User: The surface in question is a strand of the target together with nearby loops, mostly nonpolar but with a few acidic residues around it. The target is an LppP/LprE family lipoprotein from Cyanobacteriota, and the binder is a 79-residue miniprotein. These are the starting sequences.
Target: MGFFASLASSSLMVGAMLLAPGAIAQSDPSGVWLDSDTNWNSPNAALPPAPVVEGGGNLPNCLDSVRPAALYEDALVEAAGWTLTGAAQIFGDTTVVTGMANADGMCRPLAYQVFVFTDGTFSGTLSPIPMDARTDGSLITADLYREGYLSASFNRYAPEDALCCASRSSVLFYQVERLNDAPVVVPQLPASTSPNS
Starting binder: MRREESLAEAKRLLRNEKLLAQYNGVLKDGTPFVIEQYEDAVIFEYEDPDGKIVRYIFEFDDPAEVLAFFRALRRYLLR

Structure prediction before any mutation:
């Protein structure tokens, strides 16, 4: 896992986070999965549980970023330990829900994931691991533009980039397919990566 | 239910309500539509033939009624 925001994984990352008013880009590029062609979703997979956040996290200070459950699928995401953020998207049988386990000091989502459901059945995620806002491979936007069809864009940071301003972005399309009679989100990897203007 | 023709009017009526869900779809006649679910309201939008966005706002006294209405509408649209 390329999460260097965790206090437990690296003393250098912890120290850099404590020292820097300008914030420090993640030293391990977590977005490399966008450059590969390996699908992380499989048929009949369980909805992944939210990661445990040491110290309880910042969500109690971020209620404006949290929404109540409105959908059957929302309840499934909450039951796995996630906190709902952002509006759900629905097109036909396809439902997209975003959950977070934490938020930063500006209430941007941390340890967050985007879940896709087909007729109430969990069908996959838009990334192989939870994302952190303002890190390499973090989501910019996800769009359910047709039943079973999604696009998403992701931040791509070069080592010298400021956190506000990733120099590149990746676009990835997804299609829900039937594999062994189960709906599965299939990313059309690798993503298309280009410089931001 | 009332018809609202501007985004500014809709935002004024729904001040401080969170958008919980957005449903996109196509009506039987091919017209694209959007349904937005808030805590105690549902907004139904579509583009008329002249390109103007038409909005209807359905307000409910009870959030459970909003949820029931949205679930019923979703089921109808899925067919």
């Amino acid at each position: 896992m390329g999460f260097f925001a965790s206090l437990a994984s690296s003393s250098l990352m912890v120290g850099a986070m404590l020292l820097a008013p300008g914030a420090i880009a993640q030293s391990d590029p977590s977005g490399v999965w966008l450059d590969s062609d390996t699908n992380w979703n499989s048929p009949n997979a369980a909805l992944p549980p939210a990661p445990v956040v040491e110290g309880g996290g910042n969500l109690p200070n971020c209620l404006d970023s949290v929404r109540p459950a409105a959908l059957y699928e929302d309840a499934l995401v909450e039951a796995a330990g996630w906190t709902l953020t952002g509006a759900a998207q629905i097109f036909g049988d396809t439902t997209v829900v975003t959950g977070m386990a934490n938020a930063d000091g500006m209430c941007r989502p941390l340890a967050y994931q985007v879940f896709v459901f087909t007729d109430g059945t969990f069908s996959g995620t838009l990334s192989p691991i939870p994302m952190d806002a303002r890190t390499d491979g973090s989501l910019i936007t996800a769009d359910l533009y047709r039943e079973g069809y999604l696009s998403a864009s992701f931040n791509r940071y070069a080592p010298e980039d400021a956190l506000c301003c990733a120099s590149r972005s990746s676009v990835l399309f997804y299609q829900v397919e039937r594999l062994n009679d189960a709906p599965v989100v299939v990313p059309q990897l690798p993503a298309s990566t280009s410089p931001n203007s | 239910m009332r018809r609202e023709e501007s985004l500014a009017e809709a935002k004024r009526l729904l001040r401080n309500e969170k958008l919980l869900a957005q449903y996109n779809g196509v009506l039987k006649d091919g017209t694209p539509f959007v349904i937005e679910q808030y805590e105690d309201a549902v907004i139904f939008e579509y583009e008329d033939p002249d390109g103007k966005i038409v909005r209807y706002i359905f307000e409910f006294d009870d959030p459970a009624e909003v949820l029931a209405f949205f679930r019923a509408l979703r089921r109808y649209l899925l067919r």
What holds the two together?

Model: Mainly the binder's second strand. Its backbone hydrogen-bonds with the backbone of the target's Ala88 and Ile90, while binder Leu20 rests against the target's Arg67, Pro68 and Ala70. Binder Tyr23 covers target Ile90, and binder Asn24 covers target Phe91. In the loop before that strand, the side chain of binder Lys18 hydrogen-bonds to the backbone of target Leu63 and Val66, and binder Leu19 touches target Ala87. The structures and the outcomes discussed here are all computed, so real binding could turn out differently in an experiment.

User: Start with the binder's second helix. Does changing leucine 67 to glutamine and leucine 78 to phenylalanine improve binding, or is it a liability?

Model: Neither; the pair is predicted to be neutral, so the starting design remains the current lead. Leu67 only grazes the target's Ala70, whereas Gln67 hydrogen-bonds through its side chain to the backbone of target Ala69. Phe78 reaches target Gly92, which Leu78 does not. The new contacts may simply be too marginal to matter.

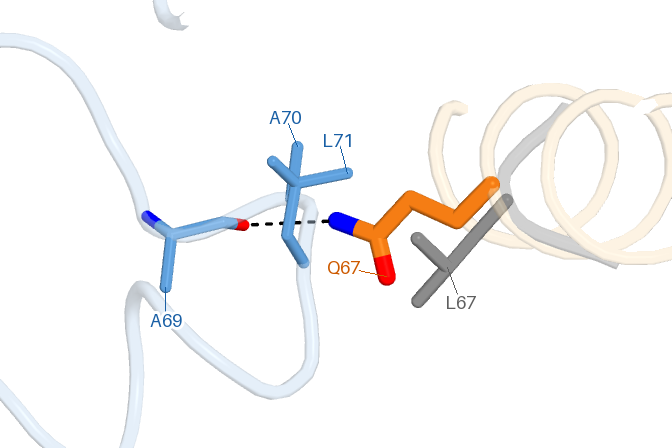
Leucine 67 to glutamine in the binder, with the old side chain gray, the new one orange, and target residues Ala69, Ala70 and Leu71 blue. These views use one predicted model apiece and draw its polar contacts as dashes; the text counts only contacts that most of the models share.

User: Would leucine 78 to phenylalanine alone hurt the binder's grip on the target?

Model: No, binding is predicted to hold steady, and the current lead stays. Phe78 again lies against target Gly92, where Leu78 had no lasting contact. Glycine has no side chain, so it probably offers the larger ring little to hold.

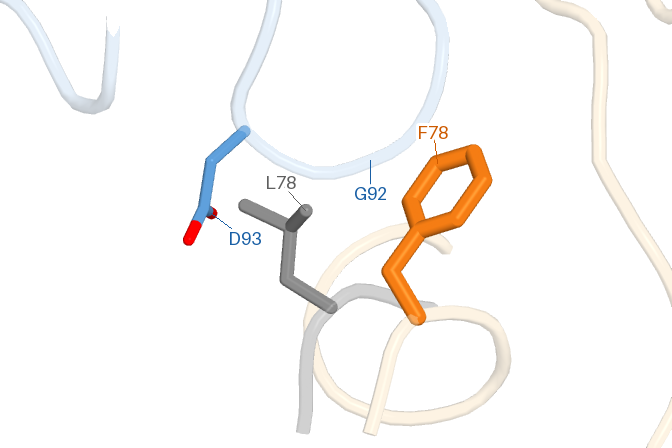
Leucine 78 to phenylalanine in the binder, beside target residues Gly92 and Asp93.

User: Claim: a candidate with leucine 20 to tyrosine and asparagine 24 to leucine, both in the second strand, is a better binder than the current lead. Agree or disagree?

Model: Disagree; it is predicted to be about equal, and the lead is unchanged. Tyr20 keeps its place on target Pro68 and Ala70 and its backbone pairing with Ala88, but trades packing against target Arg67 for a backbone hydrogen bond to it. Leu24 still covers target Phe91 and adds Leu144. Elsewhere, binder Lys18 loses its packing against target Asp64. Both new side chains can cover nonpolar surface, which may be why little changes.

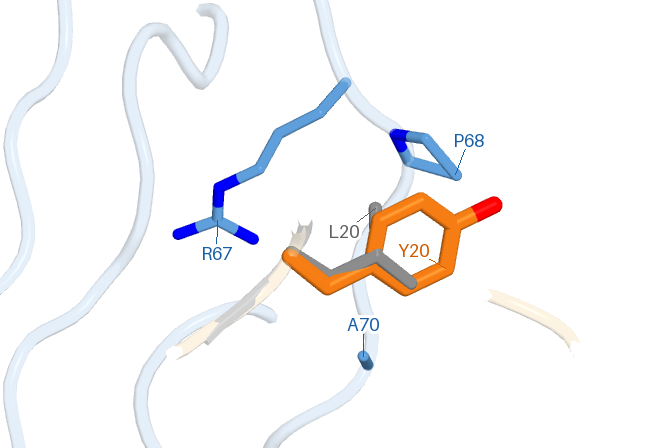
Leucine 20 to tyrosine in the binder, with target residues Arg67, Pro68 and Ala70.

User: Good or bad for binding: alanine 21 to proline in the strand, together with leucine 67 to phenylalanine in the helix?

Model: Bad; this candidate is predicted to bind far worse, and it is dropped. In the lead, Ala21 makes light contact with target Ala87, Ala88 and Ile90, and Leu67 touches Ala70. With both substitutions the model no longer places the binder reliably, so there are no new contacts to interpret. Proline commonly disrupts strands, which makes it a plausible cause, but the pair does not separate its effect from that of Phe67.

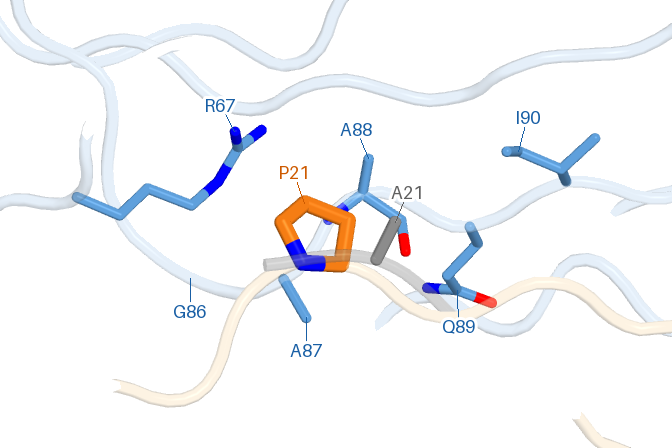
Alanine 21 to proline, with the variant laid onto the earlier design's pose, near target residues Arg67, Gly86, Ala87, Ala88, Gln89 and Ile90.

User: Suppose the current lead acquires glutamine 22 to histidine and asparagine 24 to glutamine. Which direction would binding move?

Model: Upward, according to the prediction, and this candidate becomes the current lead. His22 keeps the backbone pairing with target Ala88 and Ile90. Gln24 keeps its pairing with Ile90 and its cover over Phe91, and its side chain also hydrogen-bonds to the backbone of target Leu144. Glutamine is longer than asparagine and equally polar, so that extra reach may help, although the two substitutions were not tested apart.

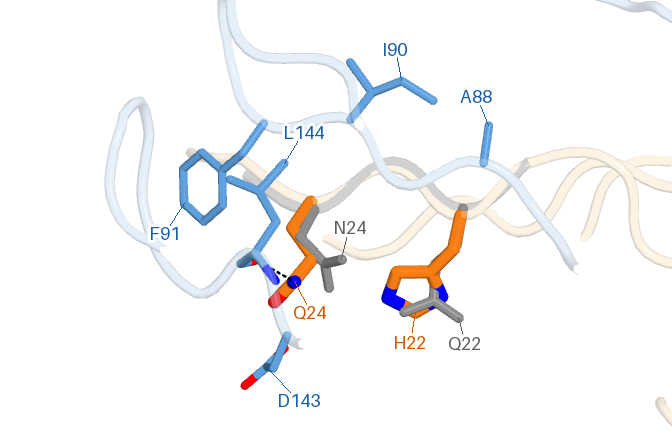
Glutamine 22 to histidine and asparagine 24 to glutamine in the binder, with target residues Ala88, Ile90, Phe91, Asp143 and Leu144.

User: Does leucine 19 to phenylalanine, with glutamic acid 39 to leucine, improve binding, or is it a liability? Both residues sit in binder loops.

Model: Neither; the prediction is neutral, and the lead stays. Phe19 rests on target Ala87 just as Leu19 did, and Leu39 brushes target Pro68 no more firmly than Glu39. Nearby, binder Lys18 swaps its side-chain hydrogen bond to the backbone of Leu63 for one to Asp64, and loses its packing on Asp64 and Val66. Ala87 is small, so a bulkier partner probably gains little there.

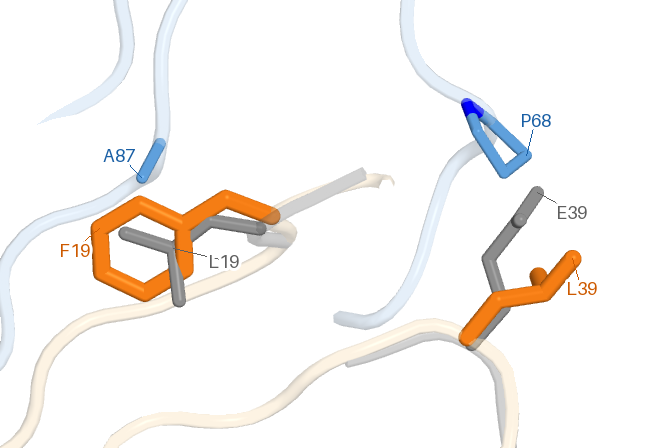
Leucine 19 to phenylalanine and glutamic acid 39 to leucine in the binder, near target residues Pro68 and Ala87.

User: Would alanine 21 to valine plus tyrosine 23 to leucine, again in the second strand, hurt the binder's grip?

Model: No, the pair is predicted to improve it, and it is carried forward as the current lead. Ala21 made only light contact, while Val21 sits firmly against target Leu71 and Ile90. Leu23 covers Ile90, as Tyr23 did. Lys18 gives up its packing on target Asp64. The larger nonpolar surface of valine is a likely contributor, but the share due to Leu23 is unknown.

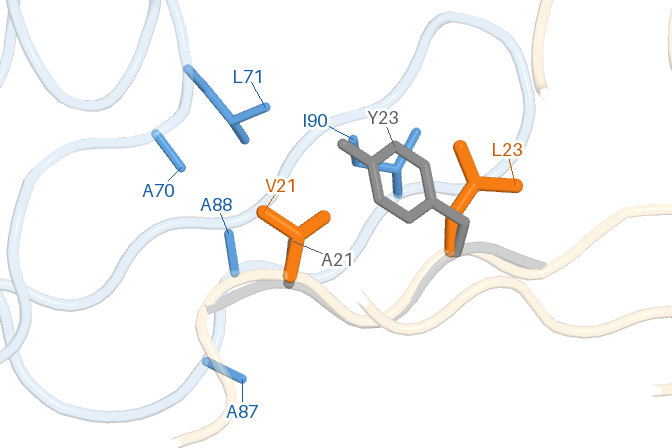
Alanine 21 to valine and tyrosine 23 to leucine in the binder, with target residues Ala70, Leu71, Ala87, Ala88 and Ile90.

User: Claim: glutamine 24 to tryptophan, joined by phenylalanine 70 to tyrosine in the second helix, beats the current lead. Agree or disagree?

Model: Disagree; it is predicted to bind far worse, so the lead stands. Trp24 covers target Gln89 and Phe91 and keeps the backbone pairing with Ile90, but the side-chain hydrogen bond to the backbone of Leu144 is gone. Tyr70 actually presses more closely on target Leu71 and Ile90 than Phe70 did. Losing the polar link may count against tryptophan, yet it hardly accounts for so large a drop.

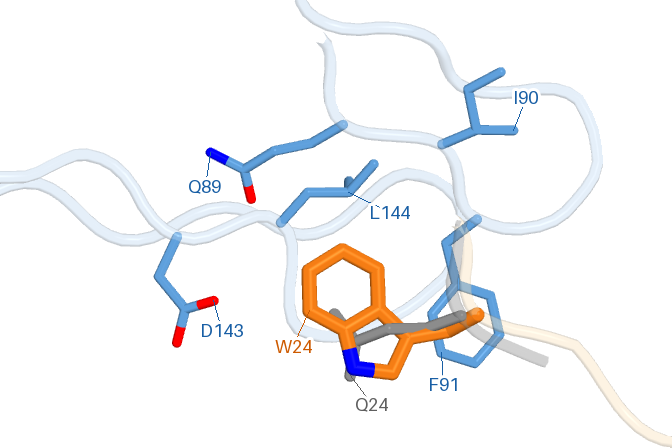
Glutamine 24 to tryptophan in the binder, with target residues Gln89, Ile90, Phe91, Asp143 and Leu144.

User: Good or bad for binding: glutamine 24 to lysine, with arginine 74 to glycine in the second helix?

Model: Bad; predicted binding is worse, and the lead is kept. Lys24 retains everything Gln24 did and adds a salt bridge to target Asp143. Arg74, however, lies on target Ile90 and hydrogen-bonds through its side chain to the backbone of Gly92, and Gly74 makes no lasting contact. The loss of that long side chain may outweigh the new salt bridge.

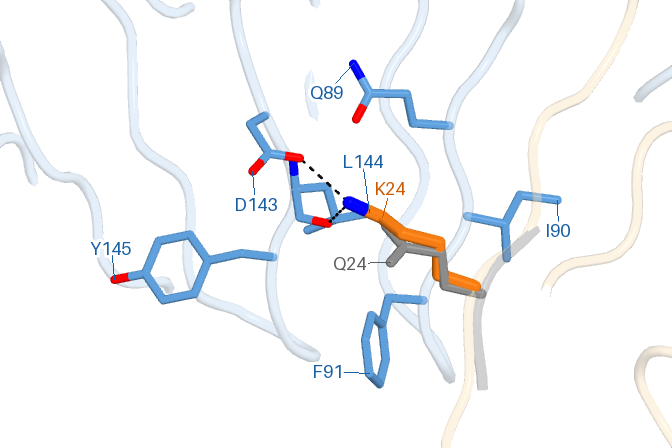
Glutamine 24 to lysine in the binder, near target residues Gln89, Ile90, Phe91, Asp143, Leu144 and Tyr145.

User: If the current lead acquires lysine 18 to glutamic acid and valine 21 to alanine, which way would binding move?

Model: Downward, and by a large margin in the prediction; the lead is unchanged. Lys18 packs against target Val66 and Arg67 and hydrogen-bonds to the backbone of Leu63 and Val66. Glu18 keeps only Arg67, by packing and by a hydrogen bond to its backbone. Ala21 slips back to light contact, giving up valine's hold on Leu71 and Ile90, though binder Phe70 now covers Ile90. The smaller nonpolar surface at 21 may contribute, but the pair leaves the blame shared.

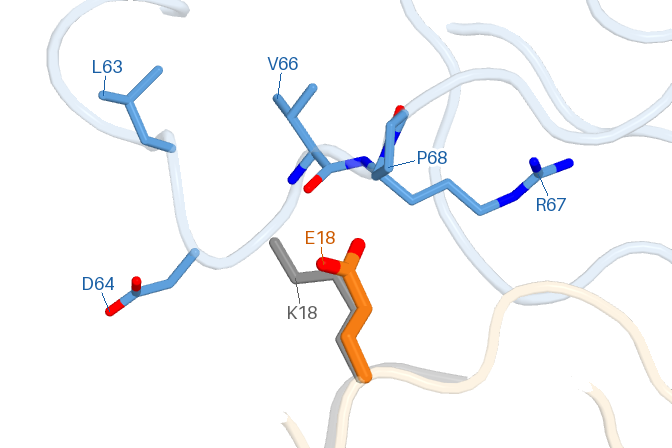
Lysine 18 to glutamic acid in the binder, with target residues Leu63, Asp64, Val66, Arg67 and Pro68.

User: Does lysine 18 to methionine, with glutamine 37 to leucine in the third strand, improve binding, or is it a liability?

Model: It is predicted to improve binding, and it becomes the current lead. Met18 gives up lysine's hydrogen bonds but still packs on target Val66 and Arg67. Leu37 touches target Ala70 as lightly as Gln37 did. Around them, binder Leu67 now rests on Ala70, while Leu20 lets go of it. Both substitutions make the binder less polar beside a largely nonpolar surface, which may help, but neither can be credited alone.

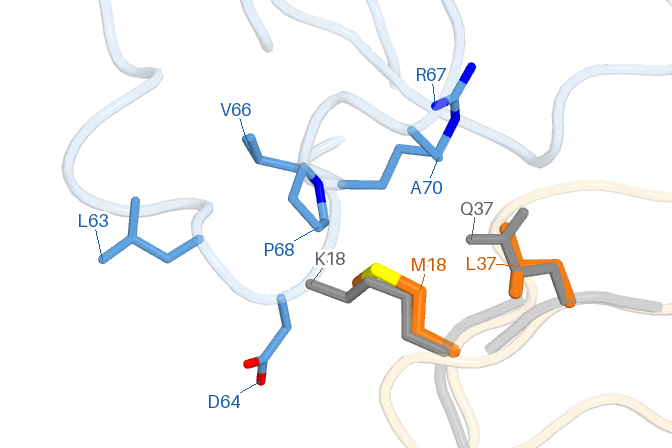
Lysine 18 to methionine and glutamine 37 to leucine in the binder, near target residues Leu63, Asp64, Val66, Arg67, Pro68 and Ala70.

User: Would arginine 55 to tyrosine, in the fifth strand, hurt the binder's grip?

Model: No, it is predicted to improve it, and the substitution is carried forward in a new current lead. Neither Arg55 nor Tyr55 has a lasting contact with the target, so the interface does not explain the gain. As a single substitution, though, it owns the result.

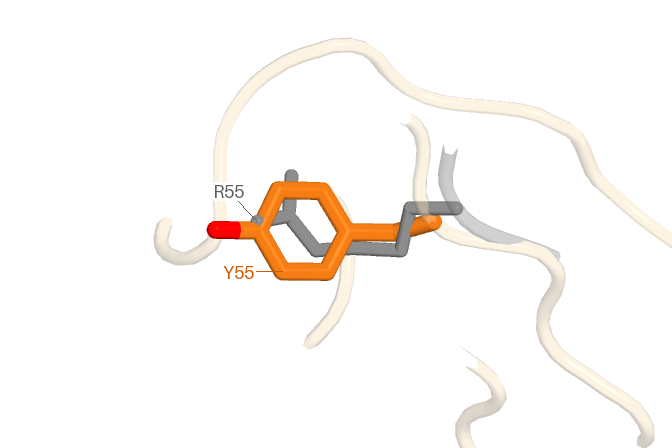
Arginine 55 to tyrosine in the binder, at a site with no target residue close enough to draw.

User: Claim: glycine 25 to glutamine, in the second strand, gives a better binder than the current lead. Agree or disagree?

Model: Disagree; it is predicted to be far worse, and the lead stays. Gly25 lightly touches target Phe91. With Gln25 the model loses a dependable placement for the binder, so no replacement contacts can be read. Glycine is the smallest residue, and the likely inference is that a long side chain does not fit here.

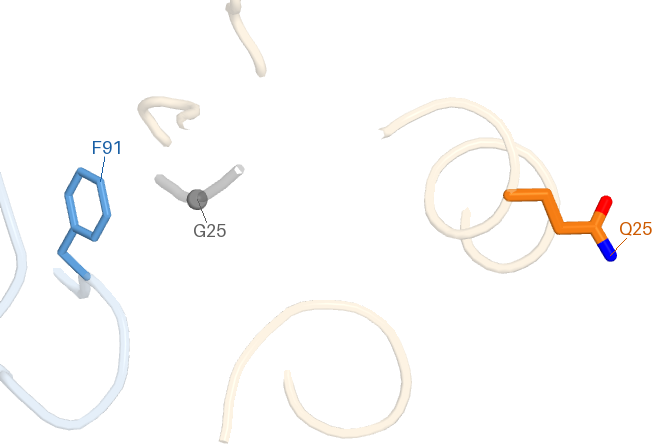
Glycine 25 to glutamine, with the variant laid onto the earlier design's pose, near target residue Phe91.

User: Good or bad for binding: methionine 18 back to lysine, on its own?

Model: Neither good nor bad; binding is predicted to stay level, and the lead keeps Met18. Lys18 packs on target Val66 and Arg67 as methionine does, and regains side-chain hydrogen bonds to the backbone of Leu63, Asp64 and Val66. A charged side chain pays a cost for shedding water, which may offset those bonds.

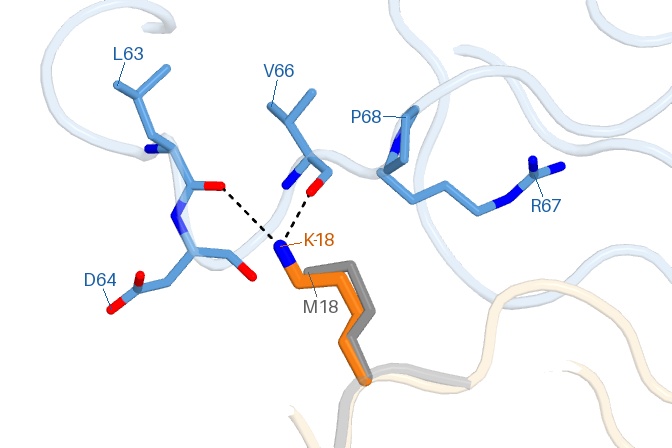
Methionine 18 to lysine in the binder, with target residues Leu63, Asp64, Val66, Arg67 and Pro68.

User: Suppose the lead acquires arginine 12 to glutamic acid in the first helix and proline 63 to threonine in the second. Which direction would binding move?

Model: Downward, in the prediction, so the lead remains. None of these side chains, old or new, holds on to the target. Elsewhere binder Leu20 gains packing on Ala70, and Arg74 gains a hydrogen bond to the backbone of Gly92, so the contacts give no reason for the decline.

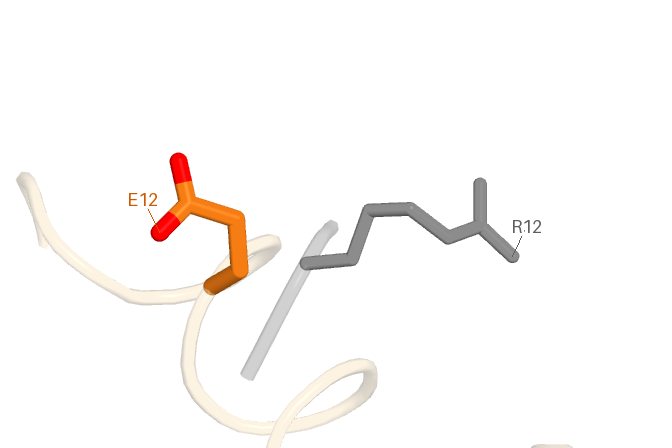
Arginine 12 to glutamic acid, with the old binder laid onto the new pose and no target residue close enough to draw.

User: Does leucine 20 to tyrosine, now with valine 26 to phenylalanine in the same strand, improve binding, or is it a liability?

Model: Neither; it is predicted to be neutral, and the lead is unchanged. Tyr20 matches Leu20, resting on target Arg67 and Pro68 with the same backbone pairing to Ala88. Phe26 covers target Phe91 more fully than Val26, and binder Met18 picks up Ser65. The added aromatic surface seems to bring no net benefit.

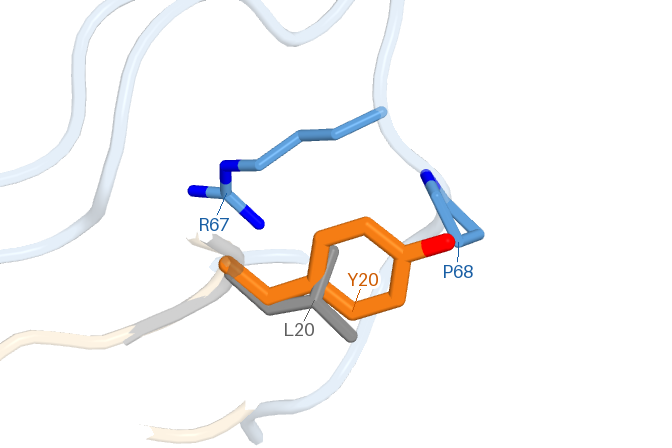
Leucine 20 to tyrosine in the binder, with target residues Arg67 and Pro68.

User: Would leucine 67 to isoleucine, with leucine 14 to valine in a binder loop, hurt the grip?

Model: Yes, it is predicted to weaken binding, and the lead stays. Leu67 rests on target Ala70, and Ile67 only skims it. Position 14 has no lasting target contact either way. Leu20 and Arg74 gain contacts with Ala70 and the backbone of Gly92. Isoleucine's different branching may suit Ala70 less well, but Val14 could also be responsible.

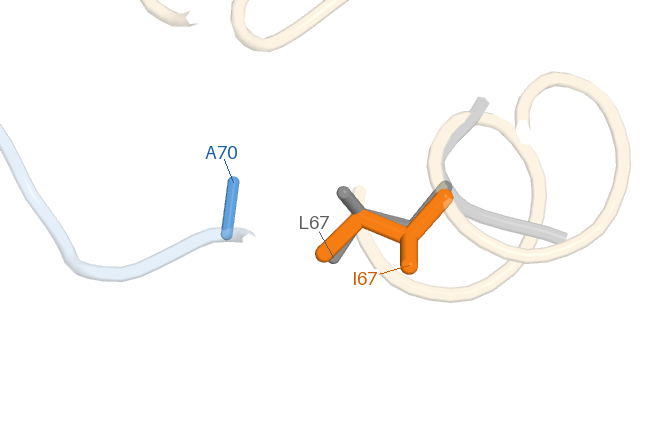
Leucine 67 to isoleucine in the binder, beside target residue Ala70.

User: Claim: leucine 19 to isoleucine plus leucine 37 to alanine makes a better binder than the current lead. Agree or disagree?

Model: Disagree; it is predicted to be about equal, so the lead is kept. Ile19 covers target Ala87 as Leu19 does, and Ala37 loses a contact with Ala70 that was slight already. Isoleucine is as nonpolar as leucine and similar in size, which fits the level result.

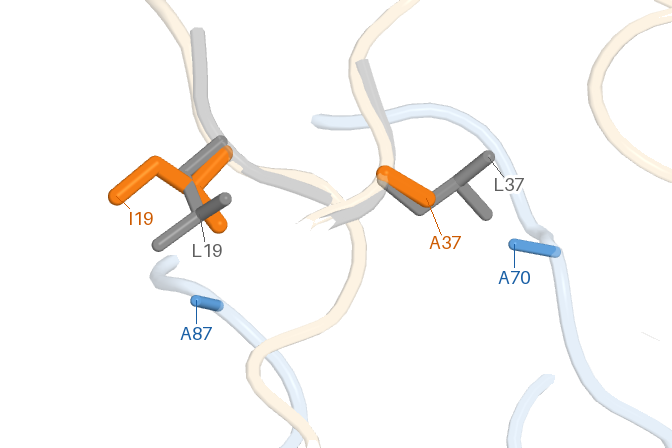
Leucine 19 to isoleucine and leucine 37 to alanine in the binder, near target residues Ala70 and Ala87.

User: Which design stands as the overall best, and what does this target want from a binder?

Model: The best is the lead carrying Met18, Val21, His22, Leu23, Gln24, Leu37 and Tyr55, predicted to bind far better than the start.
Final binder: MRREESLAEAKRLLRNEMLLVHLQGVLKDGTPFVIELYEDAVIFEYEDPDGKIVYYIFEFDDPAEVLAFFRALRRYLLR

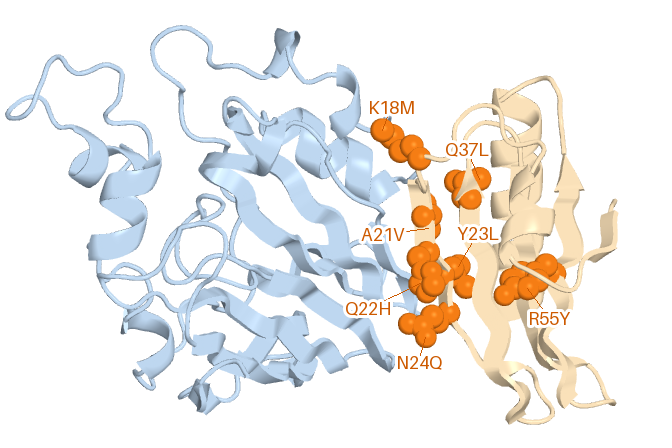
The whole final complex, with the target pale blue, the binder pale orange, and side chains that differ from the start as orange spheres.

The predictions favor a binder strand that pairs its backbone with target Ala88 and Ile90. Along it, position 20 needs a side chain that covers Arg67 and Pro68, and leucine or tyrosine serves. Position 21 favors valine, facing Leu71 and Ile90; alanine and proline both appear in much weaker pairs. Leucine at 23 covers Ile90, as tyrosine also can. Position 24 favors glutamine, which covers Phe91 and reaches the backbone of Leu144; tryptophan and lysine fared worse, though always with a second substitution. Glycine at 25 should stay, since glutamine alone is predicted to be very damaging.

In the loop before the strand, methionine and lysine are equivalent at 18, while glutamic acid is suspect but untested alone. Position 19 accepts leucine, phenylalanine or isoleucine against Ala87. On the second helix, leucine at 67 and arginine at 74 are the cautious choices, because the doubts about replacing them come from pairs. Position 78 tolerates leucine or phenylalanine.

Residues away from the interface matter too: tyrosine at 55 is favored without touching the target, and changing Arg12 and Pro63 together is best avoided.